# Side-chain replacements in a minibinder for an archaeal EthD protein

The target is an EthD domain-containing protein from Archaea, possibly a single domain of it.

Target sequence: MTKIIVLFGQPKNPKLFDEQYWKEHVPIAKTMPGLKKYTVHKVIGAPRGEPAYYQVVELEFENMDSLKKALESPAGRESGRHGVKIATGGITFLYAESKDAMQ

Starting binder, 87 residues: MTEEEKETLEIIIEVFKKLPPKAVEAMEKLDGMALLEDENGDVVLSASKIGDNVYILIGFDEEGEFYQVQVTKKQYKEVVRIAKEAQ

Structure prediction before any mutation:
Amino acid sequence: MTKIIVLFGQPKNPKLFDEQYWKEHVPIAKTMPGLKKYTVHKVIGAPRGEPAYYQVVELEFENMDSLKKALESPAGRESGRHGVKIATGGITFLYAESKDAMQ
Amino acid sequence: MTEEEKETLEIIIEVFKKLPPKAVEAMEKLDGMALLEDENGDVVLSASKIGDNVYILIGFDEEGEFYQVQVTKKQYKEVVRIAKEAQ
Repeated sequence: MTKIIVLFGQPKNPKLFDEQYWKEHVPIAKTMPGLKKYTVHKVIGAPRGEPAYYQVVELEFENMDSLKKALESPAGRESGRHGVKIATGGITFLYAESKDAMQ
Repeated sequence: MTEEEKETLEIIIEVFKKLPPKAVEAMEKLDGMALLEDENGDVVLSASKIGDNVYILIGFDEEGEFYQVQVTKKQYKEVVRIAKEAQ
């Protein structure tokens, strides 16, 4: 399995970010072709001090080819631009190969 | 830095060179994150400081494909310097 991992820094206005993310962003992003799983993690703390990240997102695809097709799709391109636009605390994208270590 | 990261940085530098003066000022005075849009409201460039020596630059081409590179503080200052000289 292959994932897009999205790291959101602390937004200037958390309530506005949550509104834009759930009401505007998710409806676009969840329509990406080949998307198998879409998990949004709200960061609730860190071992010391304020966490550097506000939200961590995982978008799961069958393989790298499926991931690339999703990014190149209209939904993928639109959600990429929208995510950057609302990410007032910064945004980072990562591509990862995933293995279930319990198996 | 990999060759792919160097190529990406070069693409982003060309975007920086075309920024209007007020946009370059915003990037120079980076306070956490700066977002730059073109005249139509489309995102062109994003710069984020996520650590003391960790900056994330994201640029978009006219087709909507995005480019991301991580740079150091020194590298970021050099990118801004290049953009200022292109004014």

The target site combines helical residues (R77, G80, R81, V84, K85), strand residues (L7, F8, I91 to L94) and loops (G9, K12, Y53, A87 to G90). Every structure and every gain, loss or neutral effect here is computed, not measured.

## Trial 1: I58W

Binder I58, in strand 3, rests against target V84 and F93. How does tryptophan fare here?

Result: Computed binding goes down. The variant has no reliable placement, suggesting that the indole is too bulky.

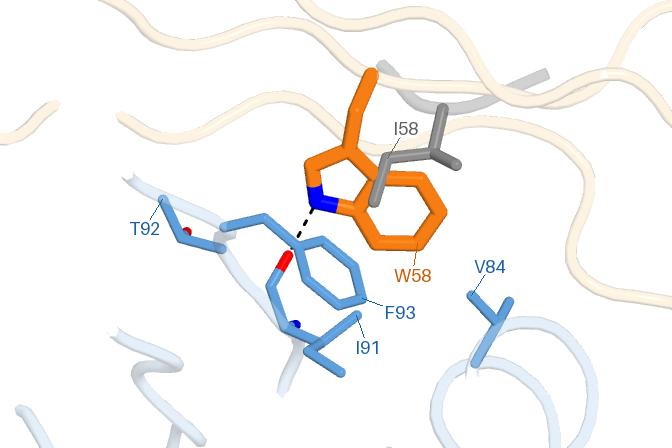
I58W near target V84 and F93, with the old side chain gray, the new one orange and target residues blue. Dashes in these pictures mark polar contacts in a single prediction; the text goes by what most predictions agree on, which may be fewer bonds.

## Trial 2: L35A

Binder L35, in strand 1, contacts target K85. What does trimming it to alanine do?

Result: A large predicted gain makes this the current lead. The binder shifts, placing A35 against target T88 and binder M33 against target L7, Y53 and G90, while binder E37 loses its salt bridge to target K85. The smaller side chain probably permits better seating.

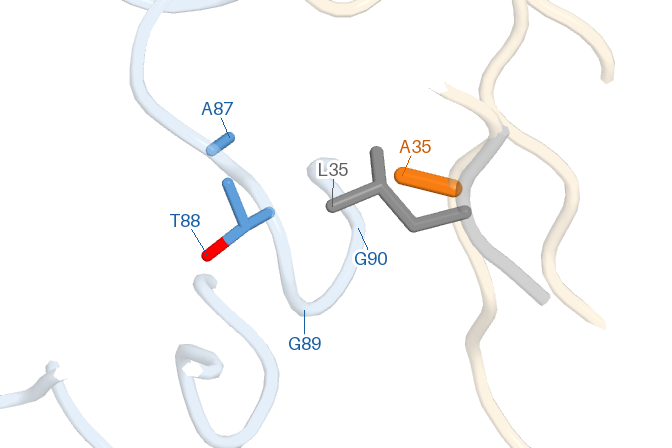
L35A, superposed, beside target A87 to G90.

## Trial 3: F66M

In strand 4, binder F66 covers target G80, R81, V84 and F93. Can methionine stand in?

Result: The variant underperforms in silico. M66 retains only target G80 and F93, and the binder moves, drawing its M33 off target L7, Y53 and I91. The ring may help steady this arrangement.

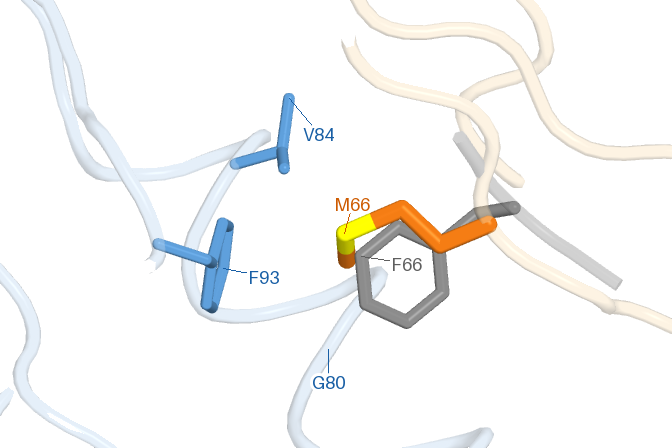
F66M, superposed, with target G80, V84 and F93.

## Trial 4: S48Q

Binder S48, in strand 2, hydrogen-bonds to target T92. What happens with glutamine, also polar but longer?

Result: Computed binding drops sharply, and no dependable complex emerges. The spacing probably suits a short hydrogen-bonding group.

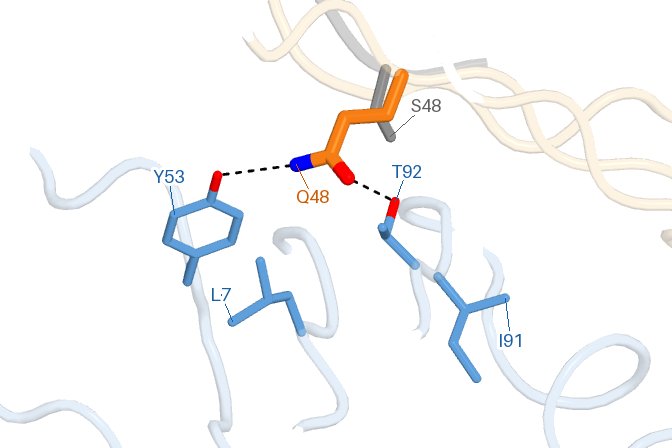
S48Q among target L7, Y53, I91 and T92.

## Trial 5: E65L

Binder E65, in strand 4, forms salt bridges with target R77 and R81. How does uncharged leucine compare?

Result: Predicted binding is about level, and the current lead stays. However, the binder docks differently, with L65 on target M64, K68 and Y95, so the tie says little about the original site.

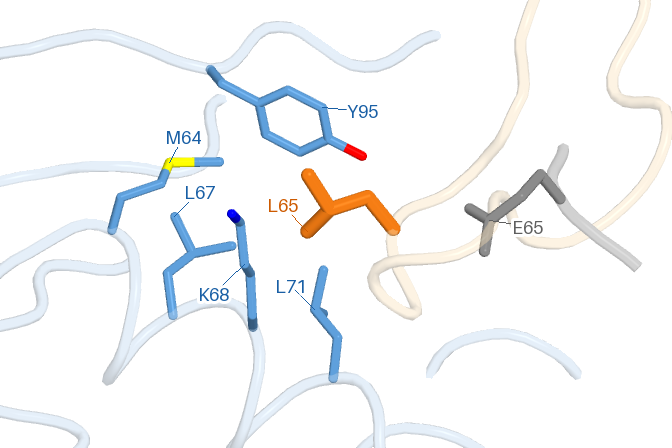
E65L, superposed, with target M64, K68 and Y95.

## Trial 6: Q68Y

Binder Q68, in strand 4, lies against target F93 and hydrogen-bonds to its backbone. What does tyrosine bring?

Result: It brings a large predicted loss and an uncertain placement. The rigid ring probably cannot reproduce the amide's bond to the backbone.

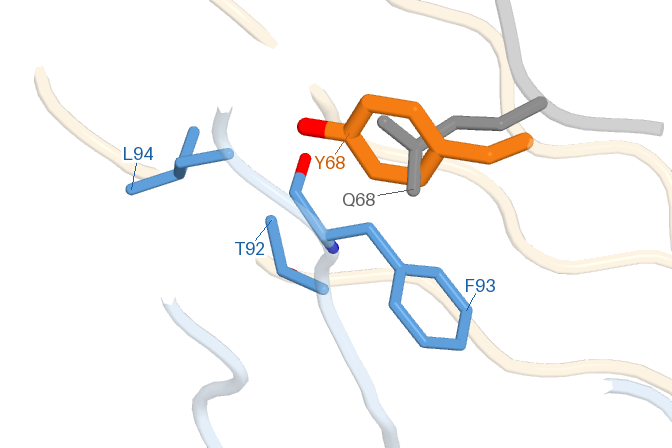
Q68Y, overlaid on the earlier pose, beside target T92, F93 and L94.

## Trial 7: S48A

Binder S48 offers its hydroxyl to target T92. What follows when alanine removes that group?

Result: Computed binding falls steeply. A48 only grazes T92, and binder V43 loses a backbone hydrogen bond to target K85. Together with S48Q, this suggests that both small size and the hydroxyl matter.

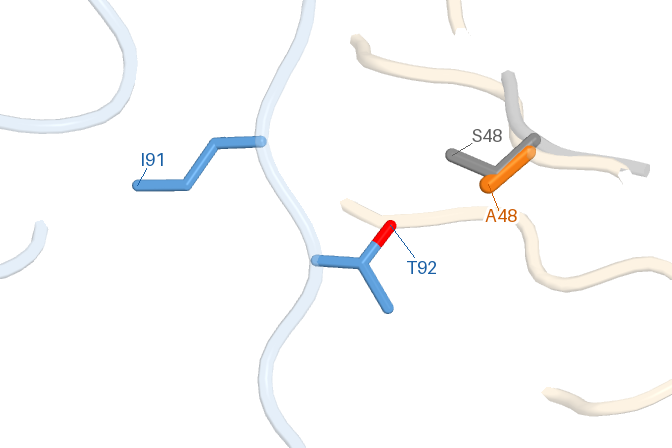
S48A next to target I91 and T92.

## Trial 8: M33F

Binder M33, in strand 1, nestles among target L7, F8, Y53 and G90 to T92. Does phenylalanine suit these surroundings?

Result: It is predicted to impair binding severely. The binder shifts, leaving F33 against target A87 and T88. Flexible methionine apparently reaches where a ring cannot.

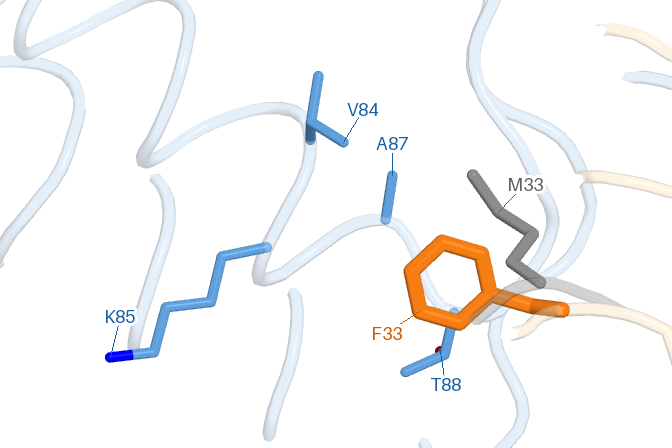
M33F, superposed, with target V84, K85, A87 and T88.

## Trial 9: L45G

Binder L45, in strand 2, has no consistent contact with the target. Does a glycine replacement matter?

Result: Computed binding goes up, and the current lead now carries L35A and L45G. G45 makes no lasting contact either, but binder F60 gains target R81, while the binder's E37 leaves target T88 and its V43 loses the backbone bond to target K85. The benefit seems indirect, and these contacts do not clearly explain it.

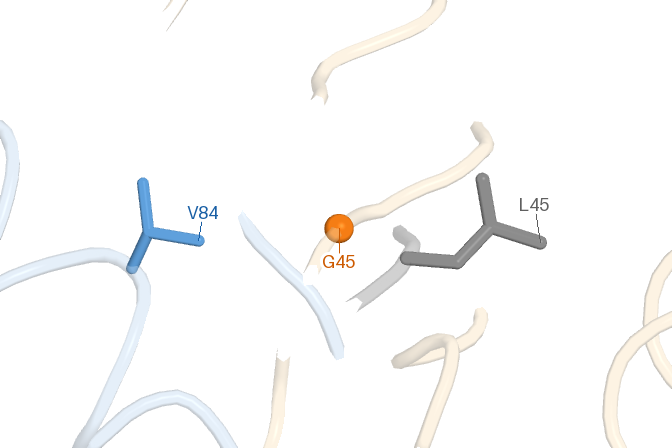
L45G with target V84.

## Trial 10: D42E

Binder D42 sits in a loop without a regular target partner. What does the longer glutamate change?

Result: Predicted binding holds roughly steady, and the replacement is not kept. Binder V43 gains a backbone hydrogen bond to target K85, but E42 remains unengaged, probably explaining the tolerance.

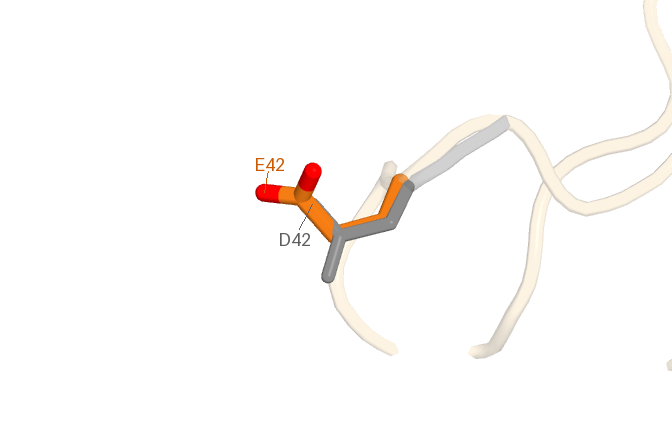
D42E, with no target residue near enough to draw.

## Trial 11: S48Q with G45 present

Binder S48 still hydrogen-bonds to target T92. How does glutamine fare in this background?

Result: The variant greatly underperforms in silico. Q48 hydrogen-bonds to target Y53 and T92, yet binder M33 loses target F8 and binder F60 loses target V84. Accommodating the longer side chain may cost more than its bonds return.

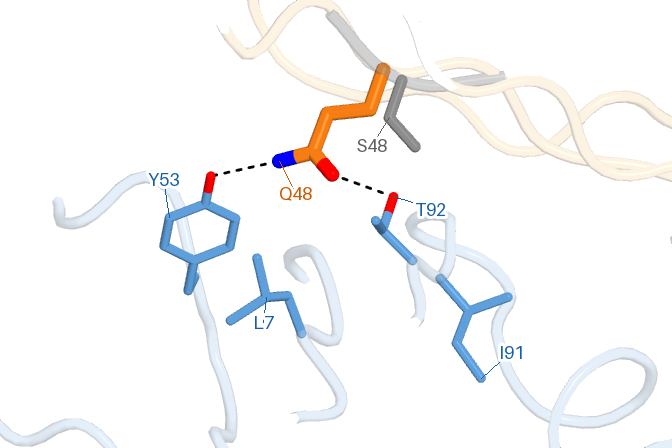
S48Q near target L7, Y53, I91 and T92.

## Trial 12: M33F with G45 present

Binder M33 still touches target L7, F8, Y53 and G90 to T92. What does phenylalanine do now?

Result: The predicted loss is again large. In a shifted pose, F33 lies along target A87 to G90, away from L7 and Y53, again suggesting a shape mismatch.

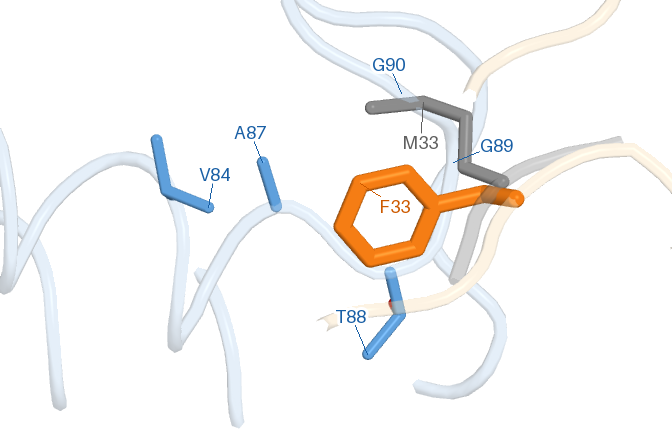
M33F, superposed, beside target V84 and A87 to G90.

## Trial 13: F66M with G45 present

Binder F66 now meets target G80, R81 and F93. How does methionine compare?

Result: Computed binding is essentially unchanged, and F66 stays. M66 touches only target F93, but unlike in trial 3 the binder holds its position. The ring's value seems to depend on the background.

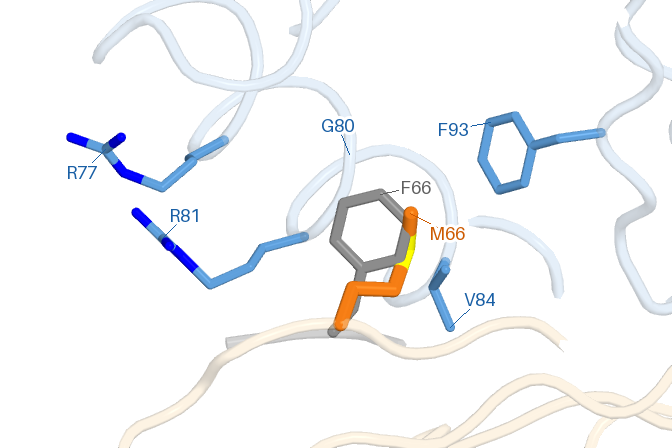
F66M among target R77, G80, R81, V84 and F93.

## Trial 14: E65L with G45 present

In the current lead, binder E65 only brushes target R77. What is leucine's effect?

Result: Computed binding goes far down. L65 also skims R77, while binder S48 loses its bond to target T92 and binder I58 leaves target V84. Glutamate may supply longer-range attraction to this positively charged helix, a role that the different docking in trial 5 could have masked.

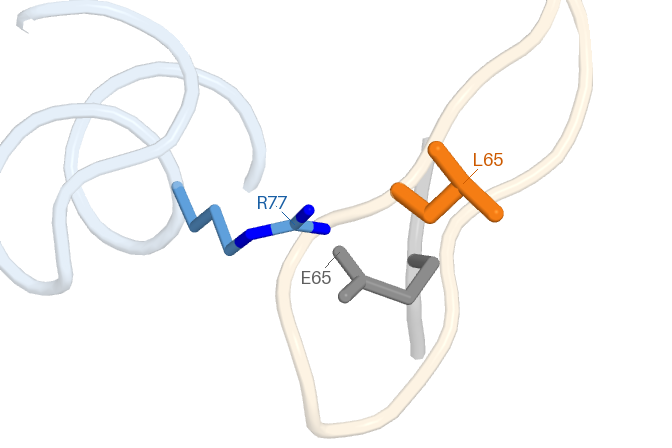
E65L beside target R77.

## Trial 15: E65Q

Binder E65 lies at the edge of contact with target R77. Can glutamine, similar in shape but neutral, substitute?

Result: It is predicted to impair binding greatly. Q65 remains marginal to R77, and binder F60 loses target K85. So little changes in the contacts that lost charge is a plausible cause.

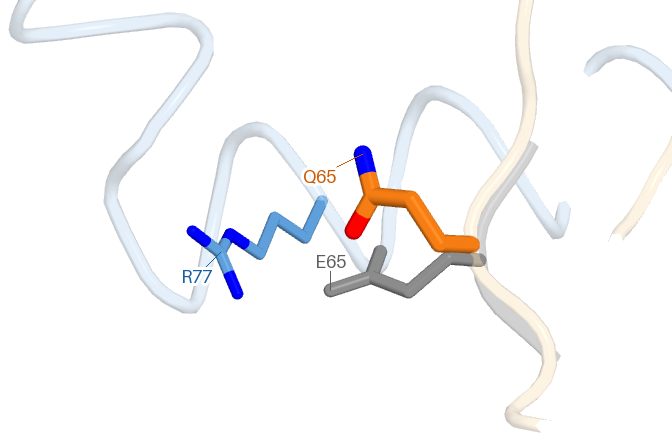
E65Q beside target R77.

## Trial 16: G64Q

Binder G64, in strand 4, scarcely reaches target R81. What comes of adding a glutamine side chain?

Result: A large predicted loss follows. Q64 engages R81 no better, and binder I58 loses target V84, I91 and F93, despite new contacts elsewhere. Glycine may allow a backbone shape that keeps strand 3 seated.

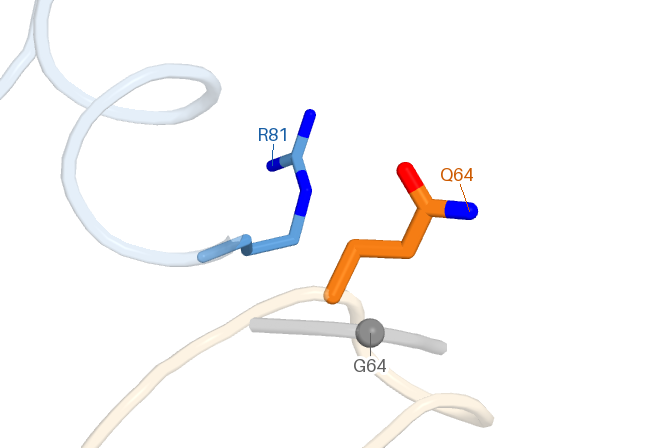
G64Q beside target R81.

## The overall best design

The best design carries L35A and L45G. It far outperforms the start in silico, with a confidently predicted interface.

Final sequence: MTEEEKETLEIIIEVFKKLPPKAVEAMEKLDGMAALEDENGDVVGSASKIGDNVYILIGFDEEGEFYQVQVTKKQYKEVVRIAKEAQ

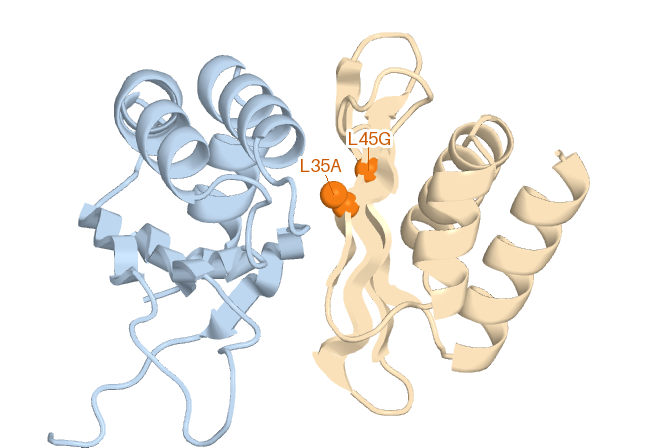
The whole complex, with the target pale blue, the binder pale orange and the replacements L35A and L45G as orange spheres.

## What this target wants from a binder

The predictions favor flexible, hydrophobic methionine at binder position 33, reaching target L7, F8 and Y53. Nonpolar binder V43, I58, F60 and F66 cover the target helix and neighboring F93, with methionine tolerated at 66 only alongside G45. Hydrogen bonds line the target strand: binder S46 and Q68 meet the backbone of I91 and F93, and binder S48 supplies a short hydroxyl to T92.

On the binder, they also favor alanine at 35, glycine at 45 and 64, and a negative charge at 65, while either acidic residue serves at 42. They disfavor bulky aromatic replacements at 33, 58 and 68, lengthening S48 or removing its hydroxyl, and neutralizing E65.